# Shaping a nanobody against a flavodoxin family protein

The target is a flavodoxin family protein from an uncultured Veillonella species.

Target sequence: MSTIILYSSLTGNTKSVAEAMASVMPEGTPCVPVKEAPANLGDYDTVFLGFWVDRGTANKEATKLIETLTNKHIVFFATLGMYADSDHARESIEKASALLPNKESL

Starting nanobody, numbered sequentially along the chain: QVQLQESGGGLVQAGGSLRLSCAASGSTSNILIEGWYRQAPGKEREFVAAIASGGITFYADSVKGRFTISRDNAKNTVYLQMNSLKPEDTAVYYCAVVLGLGVRGLYWGQGTQVTVSS

Co-folded model of the target and the binder:
Amino acid sequence: MSTIILYSSLTGNTKSVAEAMASVMPEGTPCVPVKEAPANLGDYDTVFLGFWVDRGTANKEATKLIETLTNKHIVFFATLGMYADSDHARESIEKASALLPNKESL
Amino acid sequence: QVQLQESGGGLVQAGGSLRLSCAASGSTSNILIEGWYRQAPGKEREFVAAIASGGITFYADSVKGRFTISRDNAKNTVYLQMNSLKPEDTAVYYCAVVLGLGVRGLYWGQGTQVTVSS
Repeated sequence: MSTIILYSSLTGNTKSVAEAMASVMPEGTPCVPVKEAPANLGDYDTVFLGFWVDRGTANKEATKLIETLTNKHIVFFATLGMYADSDHARESIEKASALLPNKESL
Repeated sequence: QVQLQESGGGLVQAGGSLRLSCAASGSTSNILIEGWYRQAPGKEREFVAAIASGGITFYADSVKGRFTISRDNAKNTVYLQMNSLKPEDTAVYYCAVVLGLGVRGLYWGQGTQVTVSS
């Protein structure tokens, strides 16, 4: 089962979480910024996508990618600023999920 | 903070079964991935199995078909059912979790010994 971890990070927080995830996945699991997503991204079974929350939803770079993702399994993770709570994170992930072409990927 | 408690290790004959448990407590509301890793004497720690948020599972080739990872969200507990155990499965098994919010980062348990006798 092929897996890739992508992140869109402003201050490094999303990158740090993505790297922690990569360190506990099978050796060789790619972990790259959204800007460096490979041309064969659509060939992966599972895509983890990390973003920072911008005004209650995924940041713009991540939003553009989400609208094109059709992979079999897509798992989002989000980072927030100070004082963010789990309800805000969950709502932001729900808004990002609504942008997917195929919600069965969730 | 997050605390991980492994249990279920022990001594078992080859061909036997064990079930490992990893109970997470503390700030656990945003677990992104949880997994099991093992380290035999003189070897590097290796990936065994993981379960991501949403329930997607991953296995090392050496354990596919014999081991099953599962999660009880109500108990914040991850299980590793190990069937058809072999002497080569002998190791200390570690639980790990990655959190995305609050106390973000990678957290490890202290490990539980699994010994498979021939």

All structures and all gains or losses in binding are computed predictions, unconfirmed by experiment.

## CDR2 and CDR3 on the target's strands and helices

Trial 1. Binder I56 rests on target H73, L101 on target L80 and A89, and binder L106 on target V24. What does I56T/L101M/L106M do?

Result: The variant is a far poorer predicted binder than the starting design, which remains the incumbent, the best so far. It cannot be placed reliably on the target, so there are no contacts to explain the loss.

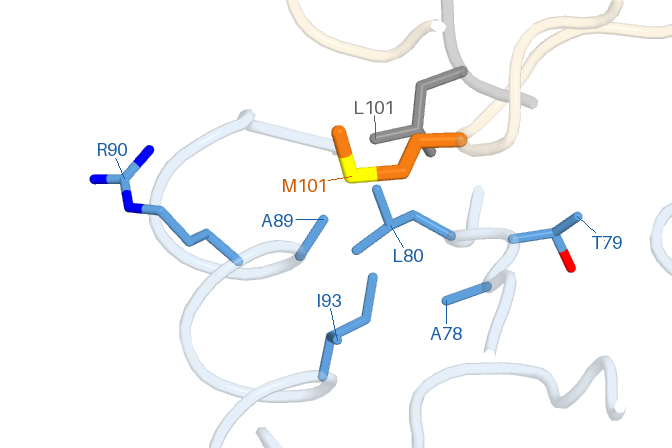
L101M near target L80, A89 and I93, with the old side chain gray, the new one orange and target residues blue. Throughout, dashed lines are the polar contacts of just the one model drawn; the discussion ignores those that don't recur across predictions.

Trial 2. Binder R104 lies against target N13 and V17. What if its charge is reversed while I56 and L101 change again, in I56L/L101G/R104E?

Result: Predicted binding is about the same, and the incumbent stays. L56 keeps target H73, G101 only grazes target A84, and E104 retains target V17. Binder L106 leaves target V24, but binder I33 gains target M21 and Y37 adds hydrogen bonds to the backbone of target S23 and M25, which may offset the lost packing.

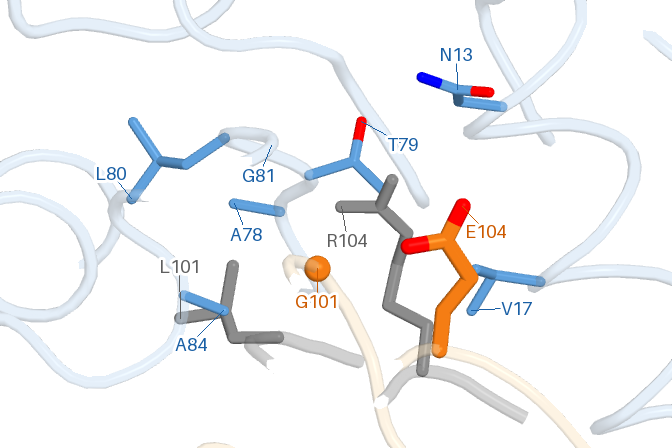
R104E and L101G with target N13, V17, L80 and A84.

Trial 3. Binder F58 covers target M1, M25 and F48, A96 brushes target V24, and V98 sits against target A20, M21 and V24. How does F58P/A96K/V98I fare?

Result: This is a much poorer predicted binder. The nanobody shifts, P58 meets target V24 instead of the phenylalanine's partners, K96 skims target A20, and I98 keeps only target A20 and M21. Removing an aromatic ring and bringing a charge near a nonpolar helix could both contribute.

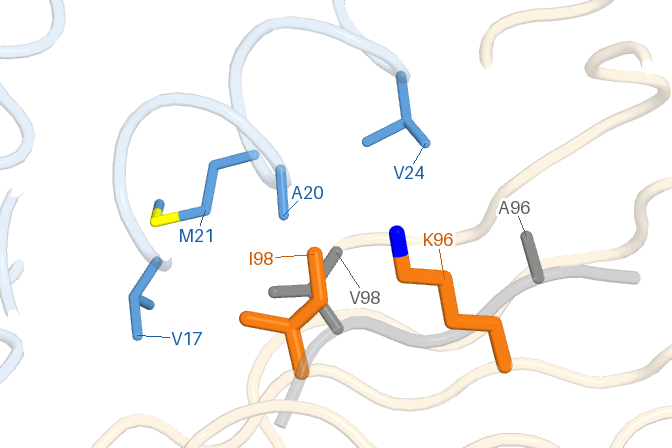
V98I and A96K beside target V17, A20, M21 and V24.

Trial 4. Binder G100 makes only faint contact with target V17, A78 and T79. What happens when it grows while A96 and V98 change over the helix, in A96S/V98A/G100Y?

Result: The design is a far poorer predicted binder. Y100 reaches target F77, but the pose moves, S96 and A98 hardly meet the helix, and binder R104 and L106 lose their hold on it. One new aromatic contact apparently cannot replace that packing.

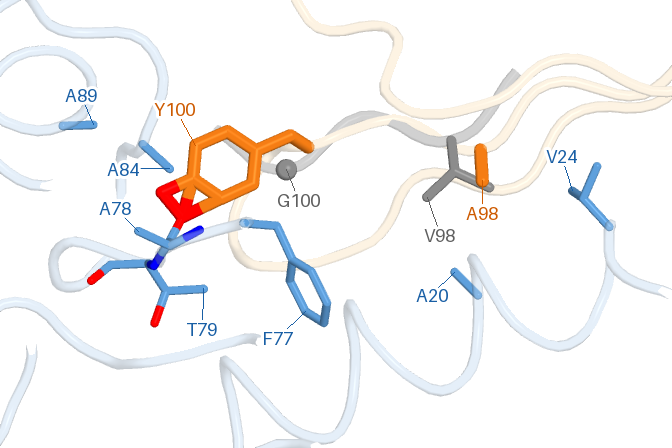
G100Y and V98A among target A20, V24, F77, A78 and T79.

Trial 5. Binder L32 leans on target M21 and F77, I56 touches target H73, and G100 lies at the edge of target V17. What comes of L32V/I56L/G100A?

Result: It is a better predicted binder and becomes the incumbent. V32 keeps both partners, A100 stays in light contact, and L56 now spans target T46 and H73. Leucine's shape may suit these strands, and alanine may steady CDR3, but no mutation is tested alone.

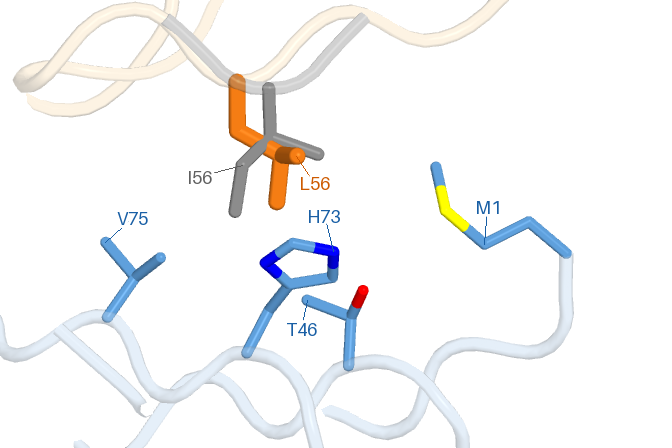
I56L with target M1, T46, H73 and V75.

## CDR1 and the rim of the interface

Trial 6. Binder E34, G54 and G105 have no lasting contact with the target. Does E34S/G54R/G105P matter?

Result: The variant is neither a better nor a poorer predicted binder, and it is set aside. S34 remains free, and R54 grazes the target's L106. P105 settles on target V17 and A20 while binder R104 leaves target N13 and V17, which looks like an even trade along the helix.

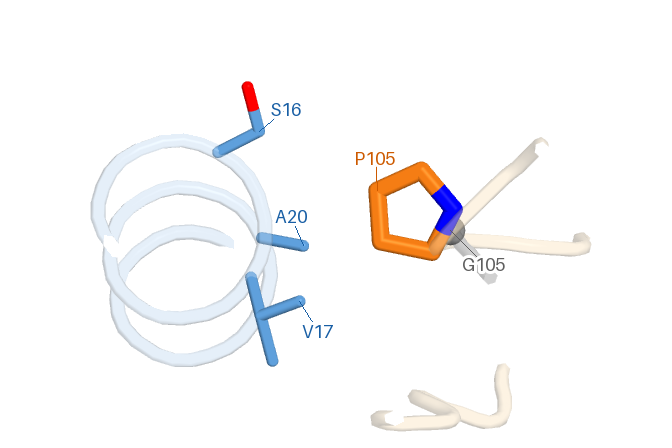
G105P against target S16, V17 and A20.

Trial 7. In the incumbent, binder N30 brushes target A89, I33 only skims target M21, V24, M25 and F48, and G105 is still free. How does N30G/I33L/G105P compare?

Result: A better predicted binder emerges, and all three mutations are carried forward. L33 nestles against the residues that isoleucine skimmed, G30 has no steady partner, and binder L101 gains target S86. P105 lies on target S16, V17 and A20, again in place of binder R104. Since G105P also appears in the neutral trial 6, the likelier contributor is L33, whose branch sits farther from the backbone and may fill the hydrophobic patch better. N30G could matter too.

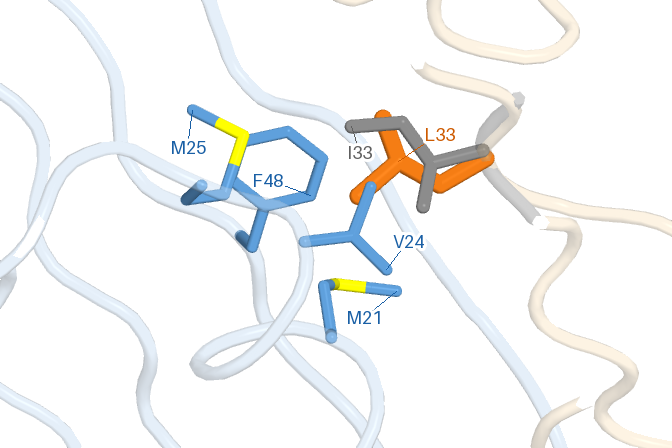
I33L among target M21, V24, M25 and F48.

Trial 8. Binder S29 just reaches target S86, while G54 and V103 have no steady partners. What follows from S29D/G54R/V103P?

Result: This is a comparable predicted binder, so the incumbent stands. D29 forms a hydrogen bond to target S86, R54 brushes target L106, and P103 remains free. A hydrogen bond at the rim may add little because water can satisfy the same groups.

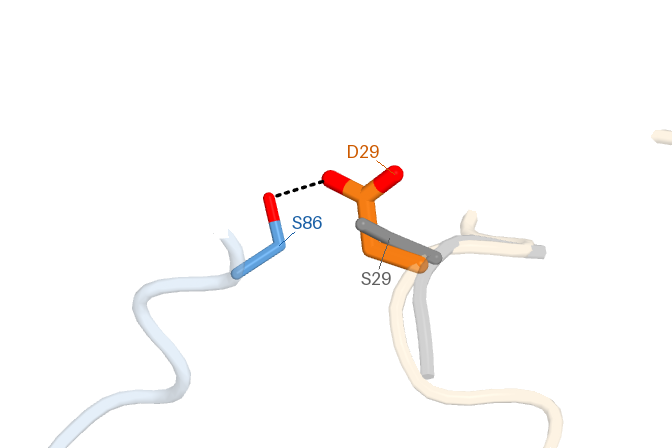
S29D beside target S86.

## The surface around target V24

Trial 9. Binder G35 lies just within reach of target V24, L56 rests on target H73, and V98 meets target A20, M21 and V24. What do the aromatic side chains of G35W/L56W/V98Y do?

Result: They give a far poorer predicted binder with no dependable placement. The large rings at 35 and 98 plausibly lack room against the helix, though no contacts are available to confirm this.

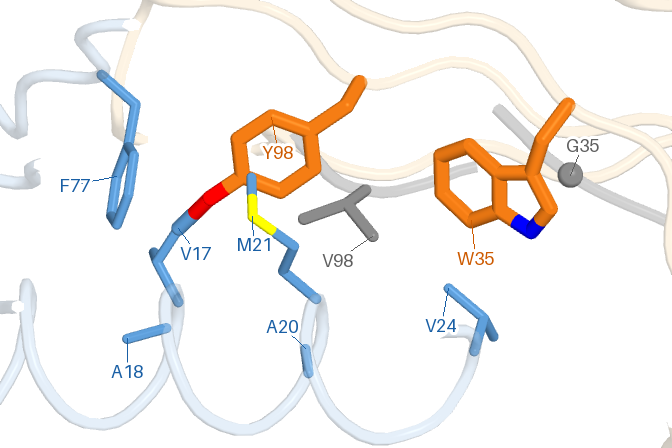
V98Y and G35W near target A20, M21, V24 and F77.

Trial 10. Binder L33 contacts target M21, V24, M25 and F48, while G35 and A96 graze target V24. What is the effect of L33P/G35S/A96I?

Result: The variant is a much poorer predicted binder, and its position on the target is uncertain. Proline shortens the reach of position 33 and constrains its backbone, which may disrupt CDR1. The other two mutations might crowd target V24.

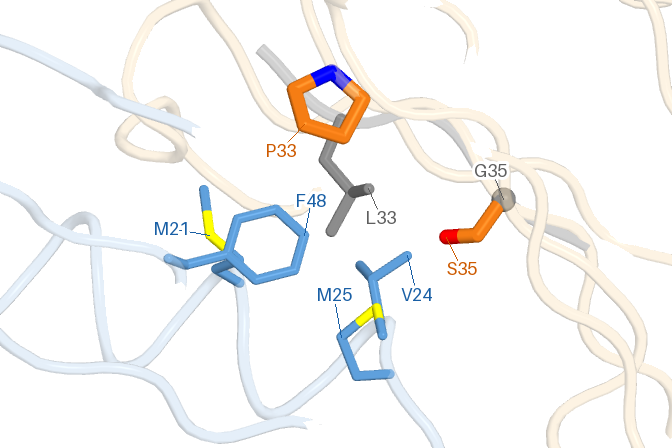
L33P and G35S, laid onto the earlier design's pose, with target M21, V24, M25 and F48.

Trial 11. Binder L33 occupies the same patch, F58 lies on target M25, T46 and F48, and L101 touches target L80 and S86. What if all become tyrosine, in L33Y/F58Y/L101Y?

Result: A far poorer predicted binder results. Y33 hydrogen-bonds to the backbone of target V24 but gives up M21 and F48. Y58 exchanges its packing for a hydrogen bond to target T3, and Y101 leaves target L80 to lie on S86, A89 and I93. The new polar bonds seem not to repay the lost hydrophobic fit.

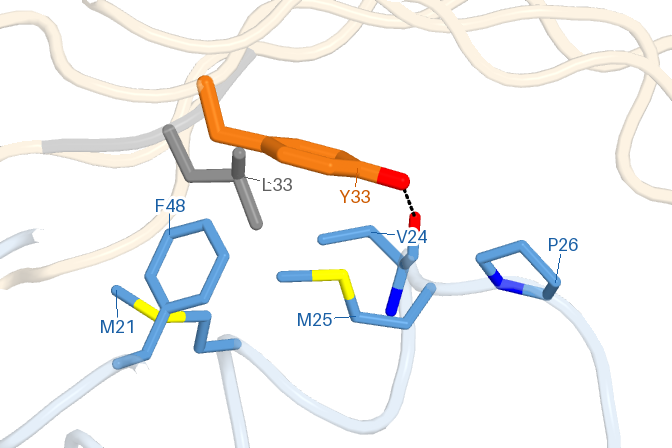
L33Y with target M21, V24, M25, P26 and F48.

## The length of the helix and the neighbouring strands

Trial 12. Binder A96 and L99 lightly touch target V24 and V17, respectively, and P105 sits on target S16, V17 and A20. Where does A96P/L99D/P105F lead?

Result: The design is a better predicted binder and takes over as incumbent. P96 presses on target V24, F105 covers target S16 and V17, and D99 stays marginal. Binder A100 now rests on target V17, although F47 loses target V24. Closer nonpolar contact between CDR3 and the helix is a plausible reason, with no single mutation isolated.

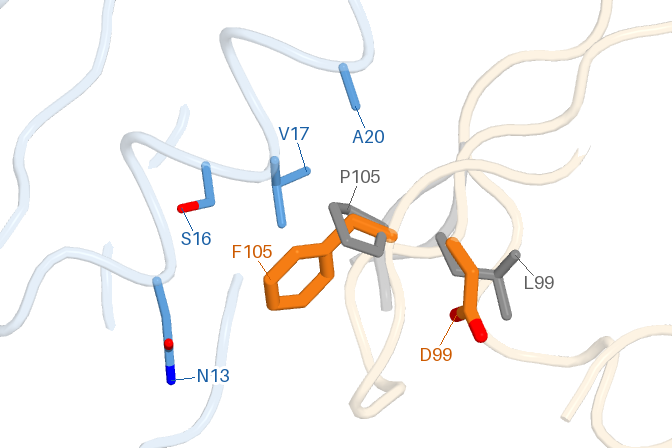
P105F and L99D beside target N13, S16, V17 and A20.

Trial 13. Binder L33 now contacts target M21, V24 and M25, V98 holds target A20, M21 and V24, and binder L106 skims target A20, S23 and V24. How does L33Y/V98I/L106F perform?

Result: It is a much poorer predicted binder, for which no trustworthy complex is obtained. All three side chains grow around target V24, so crowding is a reasonable guess.

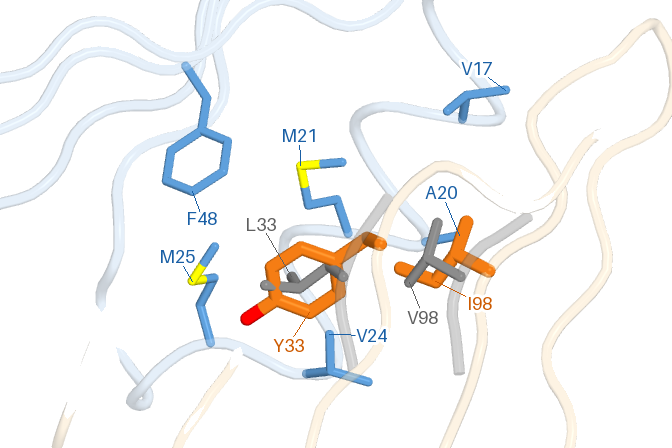
L33Y and V98I near target A20, M21, V24 and M25.

Trial 14. Binder L56 spans target T46 and H73, while D99 brushes target V17 and A100 rests against it. What does L56Y/D99E/A100L bring?

Result: Compared with the incumbent, this is a far poorer predicted binder. Y56 touches target H73, V75 and L106 and hydrogen-bonds to the backbone of target S105 and L106. E99 is free, and L100 keeps target V17. However, binder V32 loses target F77, and L101 loses target L80 and A89, suggesting that the added bulk disturbs packing elsewhere.

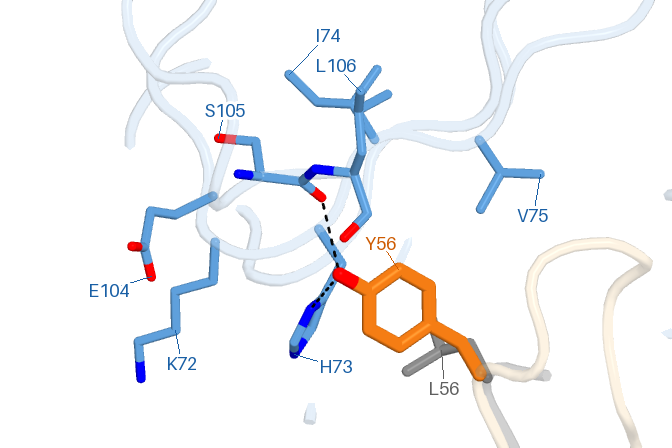
L56Y with target H73, V75, S105 and L106.

Trial 15. Binder L33 sits on target M21, V24 and M25, F105 covers target S16 and V17, and binder L106 grazes the helix. What about L33Y/F105Y/L106P?

Result: The combination is a much poorer predicted binder. P106 settles on target A20 and V24, but Y105 has no steady contact, and Y33 again bonds to the backbone of target V24 while losing M21. Binder F58 also leaves target M25, and A100 leaves target V17. These packing losses probably outweigh the gains.

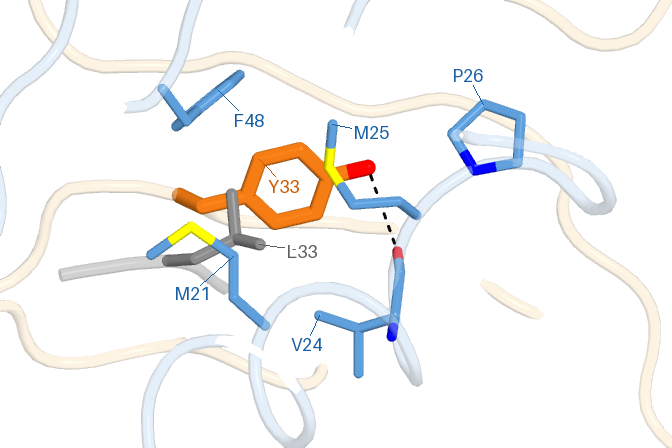
L33Y among target M21, V24, M25 and F48.

Trial 16. Binder L33 and V98 share target M21 and V24, with binder L106 at the edge of that patch. What happens with the purely nonpolar L33F/V98F/L106I?

Result: This is a far poorer predicted binder, with no reliable bound arrangement. Hydrophobicity alone appears insufficient, perhaps because the rings are too large for these positions.

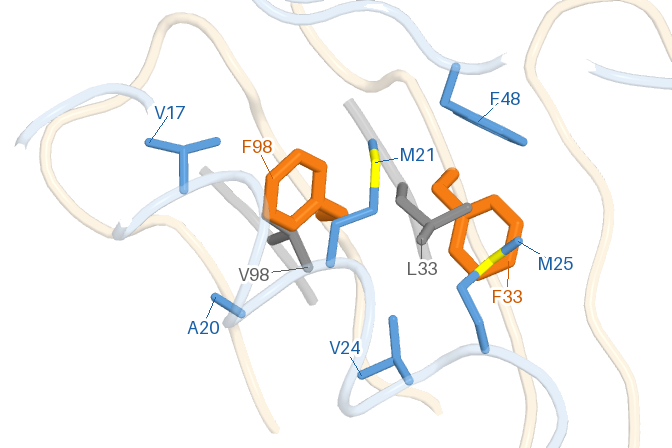
L33F and V98F with target A20, M21, V24, M25 and F48.

## The whole interface

The best design comes from trial 12 and is a far better predicted binder than the start. It carries N30G/L32V/I33L/I56L/A96P/L99D/G100A/G105F.

Final sequence: QVQLQESGGGLVQAGGSLRLSCAASGSTSGIVLEGWYRQAPGKEREFVAAIASGGLTFYADSVKGRFTISRDNAKNTVYLQMNSLKPEDTAVYYCPVVDALGVRFLYWGQGTQVTVSS

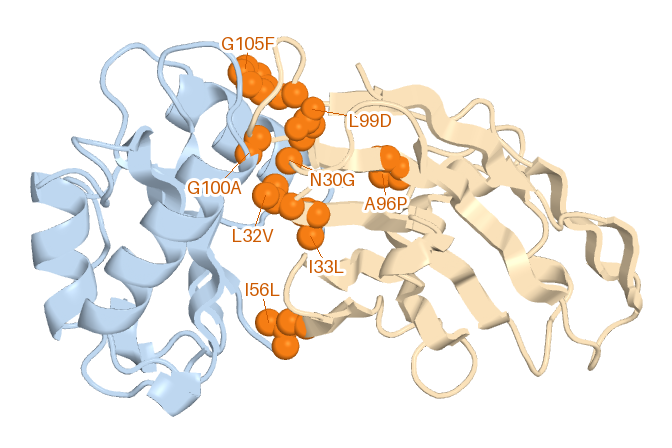
The final complex, with the target pale blue, the binder pale orange and side chains that differ from the start as orange spheres.

The predictions favor closely fitted nonpolar side chains along the target helix from S16 to V24 and on the nearby strands. Because mutations come in groups, each preference is an inference. At the centre, the favored binder has leucine at 33 and valine at 98 against target M21 and V24, with V32 bridging target M21 and F77. Binder P96, a small A100 and F105 extend the cover along the helix.

On the strands, the predictions favor binder L56 over target T46 and H73, and F58 beside A52 over target F48. Framework Y37 supplies hydrogen bonds to the backbone of target S23, V24 and M25, and binder F47 covers target M25 and P26, though neither is varied. Binder L101 reaches the patch around target L80, but glycine there is tolerated in one combination.

The predictions argue against aromatic residues or proline at binder 33, a larger or smaller residue at 98, and bulky additions at 35, 56 or 100. They show little reward for new polar contacts at the rim, and they favor keeping hydrophobic packing over trading it for hydrogen bonds.